The target is the transcriptional activator HlyU from Pseudomonadota.

Target sequence: MSLFSSIKSIFSSAPSSPKEPEILPSEEYQGFTITPAPIQEDGGYRVNGLITKGDRQHDFIRADMLPSSDSCGVEMVRKAKQMIDQQGDGIF

Starting minibinder sequence: SKEELRELALKDLRVLRDMVKAFLFFGEISEEEAEEALKTIEEIKEEVESGRYSEKNPKKLMKLFKKYVPDKGDKAIEITQDIIDLIRNLEKQ

Computed backbone of the complex, before any changes:
């Protein structure tokens, strides 16, 4: 039950994007959890994901487009690691 | 070794937990559905940590992913199958 209370978030009845992201396996980095979530758009995938640490979360949104969900996920992880290296817990 | 199989199962459970949080964050499952999945993951974790290896809860988790995320859950289903396979190996030892 403590895990449930730590992940509660505010839902809107209508997400801002009409296409739901594809959730890919998470990866741990320096105590952060990076979960890629590419969004399929117009013949490609947009870089998107979630970075968490404990109860804190950061919605990783970029405009970059790549041809596959897997390549998009790899790029999201790479950029997330760079941001963590630069800002640490300051990303929250 | 048995310790290596146990640690692999625990790692897979952590990945699934974090994927469920992402499914919830992006609105692909409801809070109620996330609660059920996370509770099941925690039960599997407790069983693995205590040496009480059973396929019951991993198979329940598989059904939850197939029911709640049939189109977007393929990776979670694959990881859940890996956990089932790891638990079968742990039971044999």
């Amino acid at each position: 039950m403590s895990l449930f209370s730590s992940i509660k978030s505010i839902f809107s009845s209508a997400p801002s994007s009409p296409k739901e992201p594809e959730i890919l396996p998470s990866e741990e980095y320096q105590g952060f959890t990076i979960t890629p979530a590419p969004i399929q758009e117009d013949g490609g995938y947009r870089v998107n994901g979630l970075i968490t640490k404990g109860d804190r979360q950061h919605d990783f949104i970029r405009a970059d487009m790549l041809p596959s969900s897997d390549s998009c996920g790899v790029e999201m992880v790479r950029k997330a690691k760079q941001m963590i290296d630069q800002q640490g817990d300051g990303i929250f | 070794s048995k310790e290596e199989l146990r640690e692999l199962a625990l790692k897979d459970l952590r990945v699934l937990r974090d994927m469920v949080k992402a499914f919830l964050f992006f609105g692909e499952i409801s809070e109620e559905e996330a609660e059920e999945a996370l509770k099941t993951i925690e039960e599997i974790k407790e069983e693995v940590e205590s040496g009480r290896y059973s396929e019951k809860n991993p198979k329940k988790l598989m059904k939850l992913f197939k029911k709640y995320v049939p189109d977007k859950g393929d990776k979670a289903i694959e990881i859940t199958q890996d956990i089932i396979d790891l638990i079968r190996n742990l039971e044999k030892q």

All structures and binding outcomes described here are computed predictions, and none comes from an experiment.

## Mutant 1: position 79

Changing I to K at position 79 of the starting binder, the first reference, is predicted to be very harmful. I79, in helix 4, rests against the target's P25, whereas the mutant cannot be placed reliably on the target. A charged side chain is probably a poor partner for the nonpolar proline ring. I79 stays.

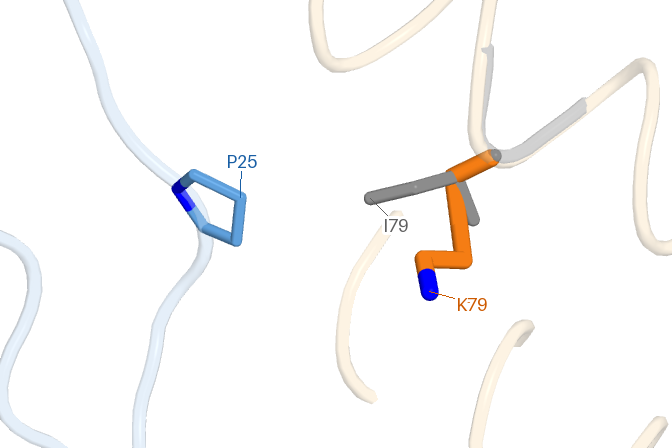
I to K at position 79, overlaid on the reference pose near target P25, with the old side chain gray, the new one orange and target residues blue. Only one of the repeated predictions is pictured each time, with dashes for its possible hydrogen bonds; a bond that most other predictions lack is treated as absent in the text.

## Mutant 2: positions 9, 37, 80 and 91

This mutant combines A to V at position 9, A to L at 37, T to S at 80 and E to R at 91, and it is predicted to bind far worse. None of the original residues touches the target consistently, so contacts do not explain why no convincing complex forms. The reference is unchanged.

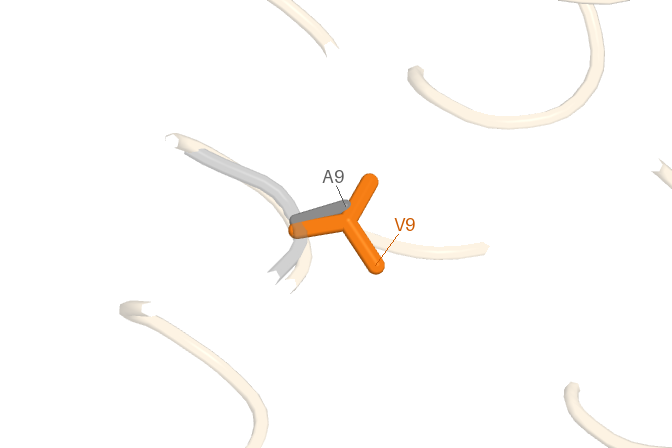
A to V at position 9, overlaid on the reference pose, with no target residue near enough to draw.

## Mutant 3: position 25

The substitution F to R at position 25 gives a better predicted binder. In helix 1, F25 lies against the target's L50, Q57 and D59. Arginine keeps the L50 contact and forms a salt bridge with D59, while the binder's D18 gains a hydrogen bond to target T33. Arginine seems to suit this mixed patch, offering a hydrocarbon stem to the leucine and a positive tip to the aspartate. This mutant becomes the reference.

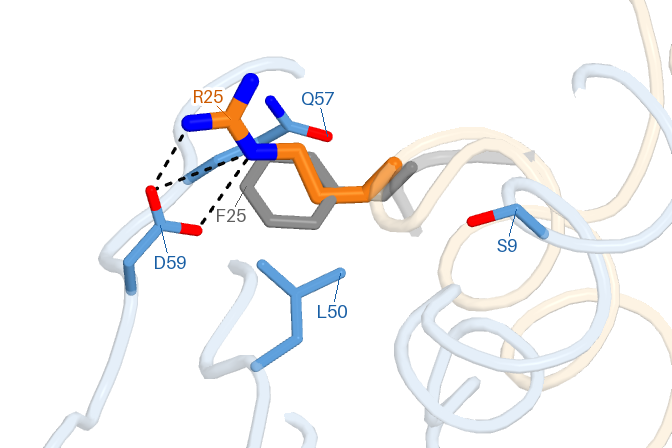
F to R at position 25, with target S9, L50, Q57 and D59.

## Mutant 4: position 25

With R to K at position 25, the design is predicted to bind worse. Lysine still meets target L50, pairs with D59 and also touches Q57, but the binder loses the hydrogen bond from D18 to target T33 and the contact of A22 with target T35. Charge alone is apparently insufficient, and arginine's longer reach and broader tip may seat the helix better. R25 is kept.

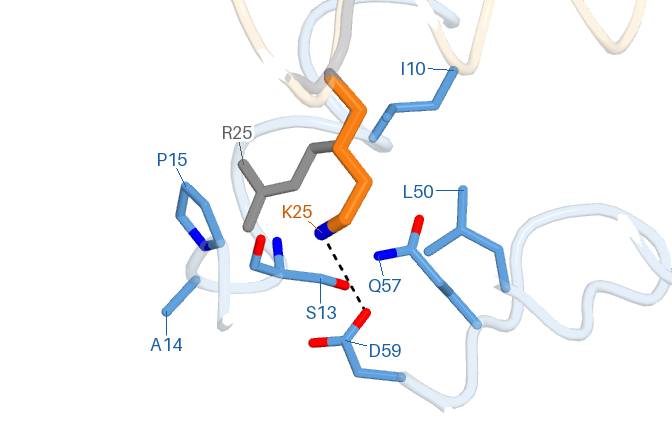
R to K at position 25, overlaid in the mutant's pose, with target I10, S13, A14, P15, L50, Q57 and D59.

## Mutant 5: position 26

F to L at position 26 is predicted to be very harmful. The ring of F26 sits among the target's P21, I23, A37, N48, G49 and L50, spanning loop and strand residues. With leucine, no dependable binding arrangement emerges. It is hydrophobic too, but probably too small to cover the same surface. F26 remains.

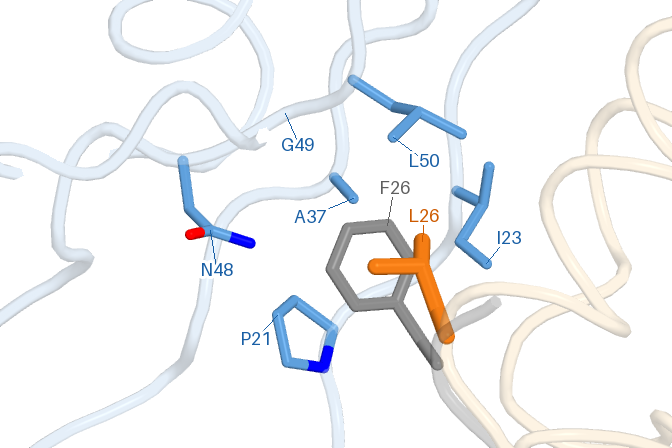
F to L at position 26, with target P21, I23, A37, N48, G49 and L50.

## Mutant 6: positions 18, 21, 28 and 72

Together, D to G at position 18, K to D at 21, E to R at 28 and K to R at 72 yield a far better predicted binder. Two like-charge pairings disappear: binder D18 beside target E28, and binder E28 beside target E20. The new loop residue R28 forms a salt bridge with E20 and a hydrogen bond to the backbone of target P21. G18 bonds through its backbone to target T35.

Nearby, binder R14 now reaches target E28, and binder V15 and M19 gain backbone hydrogen bonds with target S26, although F26 loses contact with target I23. Position 21 remains peripheral, and position 72 gives up its contact with target E20. Relief of repulsion on an acidic surface is a plausible explanation, but no single substitution can take the credit. All four pass into the new reference.

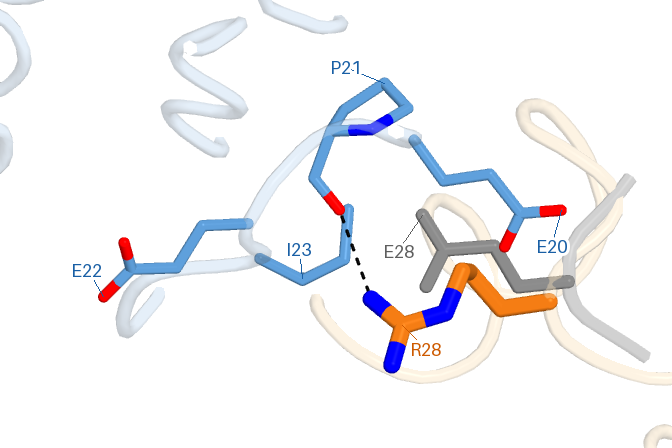
E to R at position 28, with target E20, P21, E22 and I23.

## Mutant 7: positions 15, 19, 21 and 23

V to I at position 15, M to E at 19, D to N at 21 and F to W at 23 make a much poorer predicted binder. M19 covers the target's I23, L24 and P25, whereas E19 engages only S26, and I15 merely grazes the surface. W23 retains target I23, and N21 stays marginal. The binder shifts, separating R14 from target E28 and breaking the bond from G18 to target T35. Placing a charge against the nonpolar loop may contribute. The reference stands.

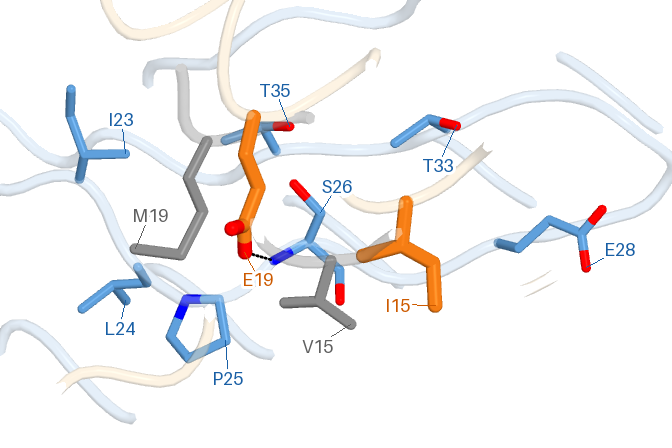
M to E at position 19 and V to I at 15, with target I23, L24, P25, S26, E28, T33 and T35.

## Mutant 8: positions 18, 22, 25 and 28

A mutant carrying G to S at position 18, A to N at 22, R to F at 25 and R to D at 28 is predicted to bind far worse. The salt bridges to target D59 and E20 vanish, and the binder adopts a different pose. S18 and N22 meet target H58, F25 lies near target M83, and D28 pairs with target R62. These new contacts apparently cannot replace the old, and no substitution is kept.

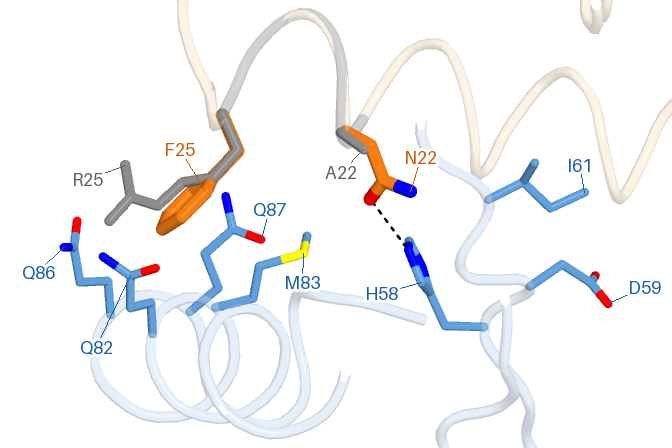
R to F at position 25 and A to N at 22, overlaid in the mutant's pose, with target H58, D59, I61, Q82, M83, Q86 and Q87.

## Mutant 9: positions 18, 23, 28 and 89

The combination of G to D at position 18, F to Y at 23, R to E at 28 and N to A at 89 is predicted to be very harmful. Acids again face the target's E28 and E20, and the binder shifts, pulling R14 from target E28 and V15 from target S26. Y23 still touches target I23, and position 89 has no stable contact either way. Renewed repulsion is the likeliest cause, though it is not isolated. The reference is retained.

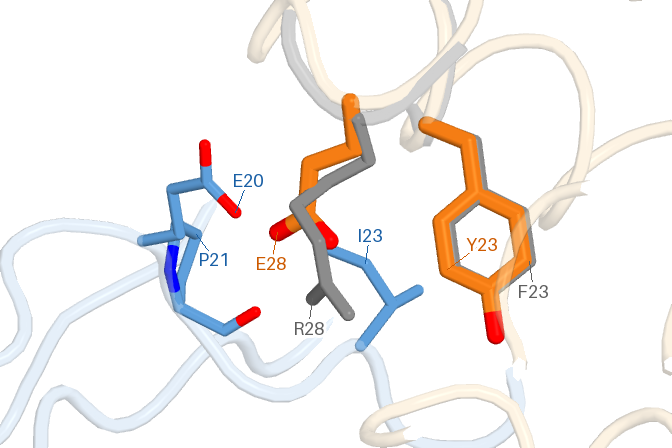
R to E at position 28 and F to Y at 23, overlaid in the mutant's pose, with target E20, P21 and I23.

## Mutant 10: positions 18, 19, 21 and 23

With G to L at position 18, M to F at 19, D to P at 21 and F to L at 23, the design is a far poorer predicted binder. It has no well-defined position on the target. Leucine may crowd the spot where G18 approaches target T35, and proline may distort helix 1, but these effects cannot be separated from the changes facing target I23. All four are discarded.

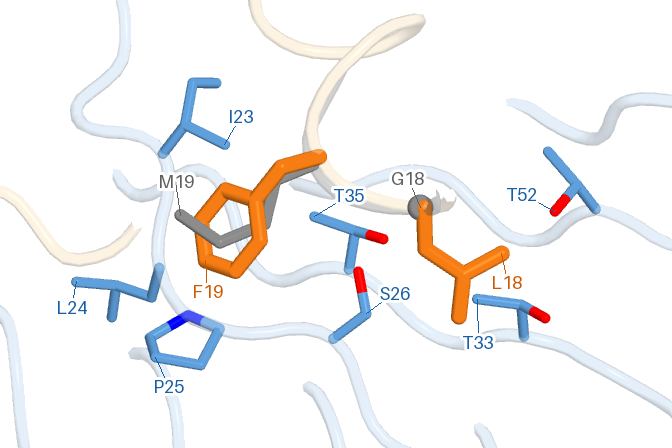
M to F at position 19 and G to L at 18, overlaid on the reference pose, with target I23, L24, P25, S26, T33, T35 and T52.

## Mutant 11: position 26

Made in the current reference, F to L at position 26 is again predicted to be very harmful. F26 here contacts target P21, A37, N48, G49 and L50, and without it the binder's placement becomes uncertain. The polar contacts gained in mutant 6 do not seem to make the ring dispensable, and it stays.

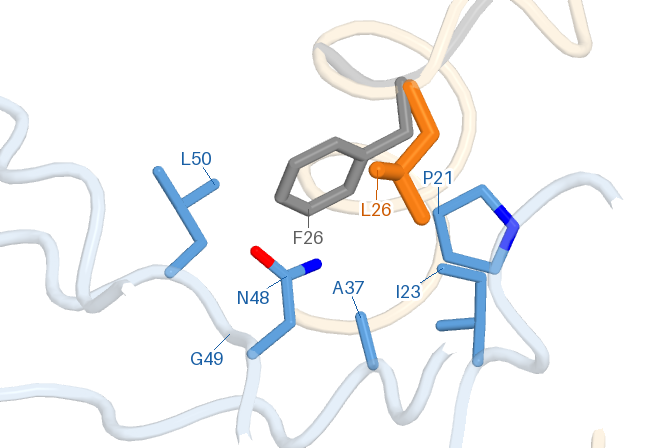
F to L at position 26, overlaid on the reference pose, with target P21, I23, A37, N48, G49 and L50.

## Mutant 12: positions 22, 23, 26 and 28

A to D at position 22, F to H at 23, F to M at 26 and R to E at 28 produce a mutant predicted to bind much worse. No reliable complex results. Possible causes include a charge where the small A22 fits against target I23 and T35, loss of the F26 ring, and an acid facing target E20. The reference is unchanged.

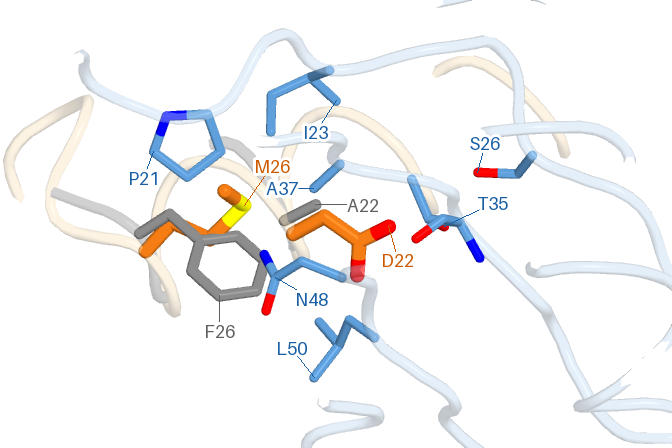
F to M at position 26 and A to D at 22, overlaid on the reference pose, with target P21, I23, S26, T35, A37, N48 and L50.

## Mutant 13: positions 19, 23, 26 and 28

Combining M to L at position 19, F to V at 23, F to Y at 26 and R to F at 28 gives a far poorer predicted binder. L19 only brushes the target, binder V15 and I79 leave target P25, and F28 cannot form a salt bridge with target E20. V23 still touches target I23. There are gains: Y26 hydrogen-bonds to the backbone of target G49, and binder R17 and R72 pair with target D55 and E20, respectively. The looser fit around P25 may outweigh them. Nothing is carried forward.

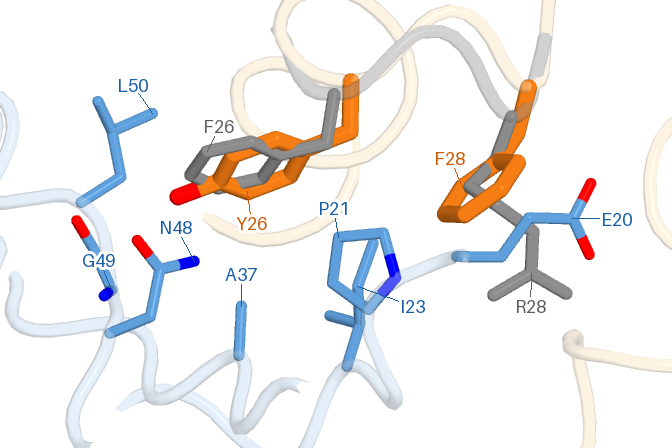
F to Y at position 26 and R to F at 28, with target E20, P21, I23, A37, N48, G49 and L50.

## Mutant 14: positions 14, 19, 23 and 75

As a group, R to Y at position 14, M to F at 19, F to E at 23 and K to W at 75 are predicted to be very harmful. The mutant finds no convincing pose. Tyrosine cannot reproduce the salt bridge from R14 to target E28, glutamate is ill suited to target I23, and larger rings may crowd target P25. Any of these could matter, and the reference stands.

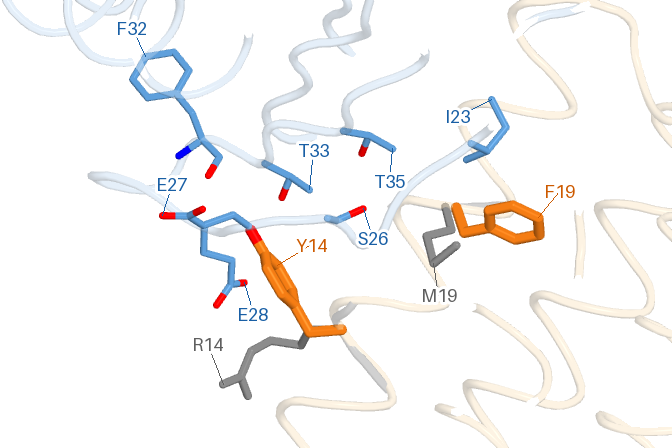
M to F at position 19 and R to Y at 14, overlaid on the reference pose, with target I23, S26, E27, E28, F32, T33 and T35.

## Mutant 15: positions 21, 25, 28 and 91

After D to K at position 21, R to F at 25, R to E at 28 and E to R at 91, the design is predicted to bind far worse. The binder moves, and none of the new residues holds a consistent target contact. Losing the arginines that pair with target D59 and E20 is a likely reason. The mutant is set aside.

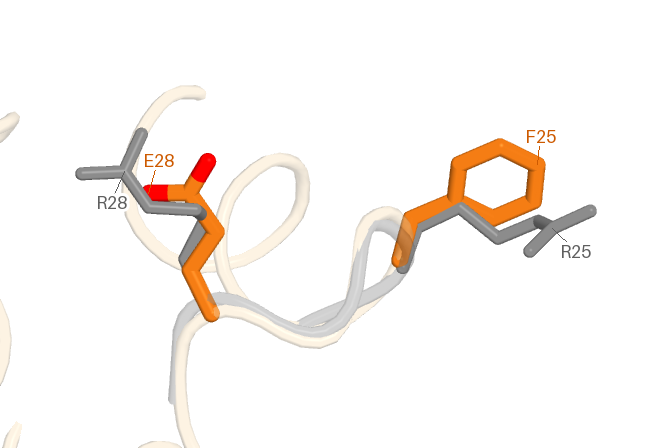
R to F at position 25 and R to E at 28, overlaid in the mutant's pose, with no target residue near enough to draw.

## Mutant 16: position 23

F to M at position 23 is predicted to be harmless, leaving the design about level with the reference. Methionine lies against target I23 as phenylalanine does, and binder A22 adds a contact with target L50. An aromatic ring therefore seems unnecessary here. With no clear gain, the reference keeps F23.

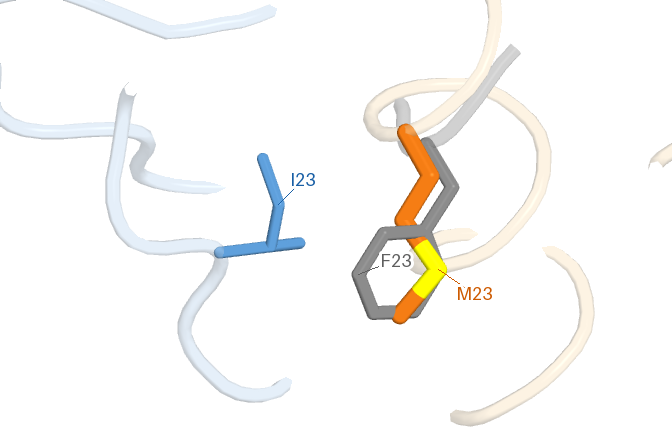
F to M at position 23, with target I23.

## Mutant 17: positions 14, 15, 19 and 23

R to F at position 14, V to A at 15, M to Q at 19 and F to S at 23 leave a much poorer predicted binder. Its position on the target is unresolved. The substitutions remove the charged partner of target E28 and present smaller or more polar groups to target I23, L24 and P25, probably eroding the hydrophobic contact. None is kept.

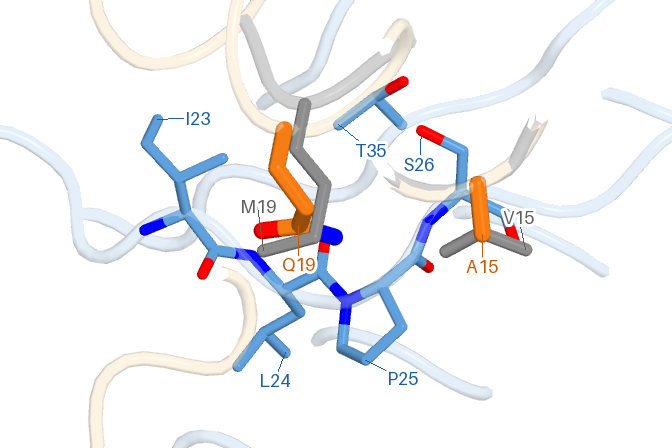
M to Q at position 19 and V to A at 15, overlaid on the reference pose, with target I23, L24, P25, S26 and T35.

## Mutant 18: position 23

The mutant with F to V at position 23 is predicted to bind worse. Valine still touches target I23, and binder A22 gains target L50, just as with methionine, so the contacts do not explain the difference. A short, branched side chain may cover I23 less fully or suit the helix less well. F23 stays.

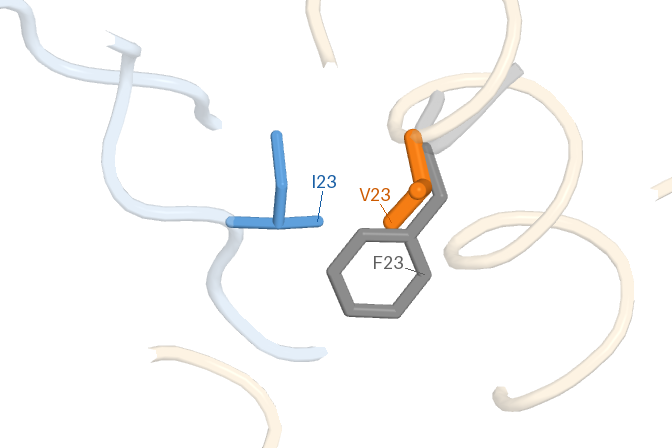
F to V at position 23, with target I23.

## The final design

The best design is mutant 6, which is predicted to bind far better than the start and has a confidently modelled interface. It carries D to G at position 18, K to D at 21, F to R at 25, E to R at 28 and K to R at 72.

Final sequence: SKEELRELALKDLRVLRGMVDAFLRFGRISEEEAEEALKTIEEIKEEVESGRYSEKNPKKLMKLFKKYVPDRGDKAIEITQDIIDLIRNLEKQ

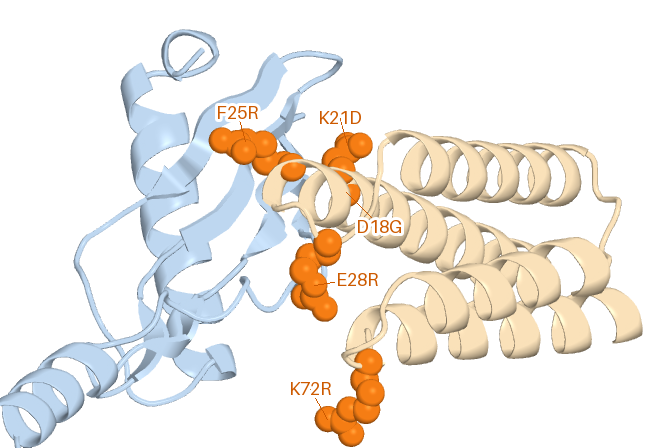
The whole final complex, with the target pale blue, the binder pale orange and side chains that differ from the start as orange spheres.

The predictions favor a helix with a nonpolar center bordered by positive charges. At the center, binder V15, M19, A22 and F23 cover the target's I23 to P25 loop, supported at P25 by K75 and I79 from helix 4. Position 26 favors phenylalanine over leucine for the patch formed by target P21, A37 and N48 to L50. Position 23 accepts phenylalanine or methionine, with valine less suitable.

Around this center, the predictions favor arginines at binder positions 14, 25 and 28, paired with target E28, D59 and E20, respectively. Only position 25 is tested alone, and there arginine is preferred even to lysine. Glycine at position 18 appears to allow a close backbone approach to target T35. The predictions disfavor lysine at position 79 and, on the evidence of combined substitutions, acids at positions 18 and 28 and polar replacements in the nonpolar center.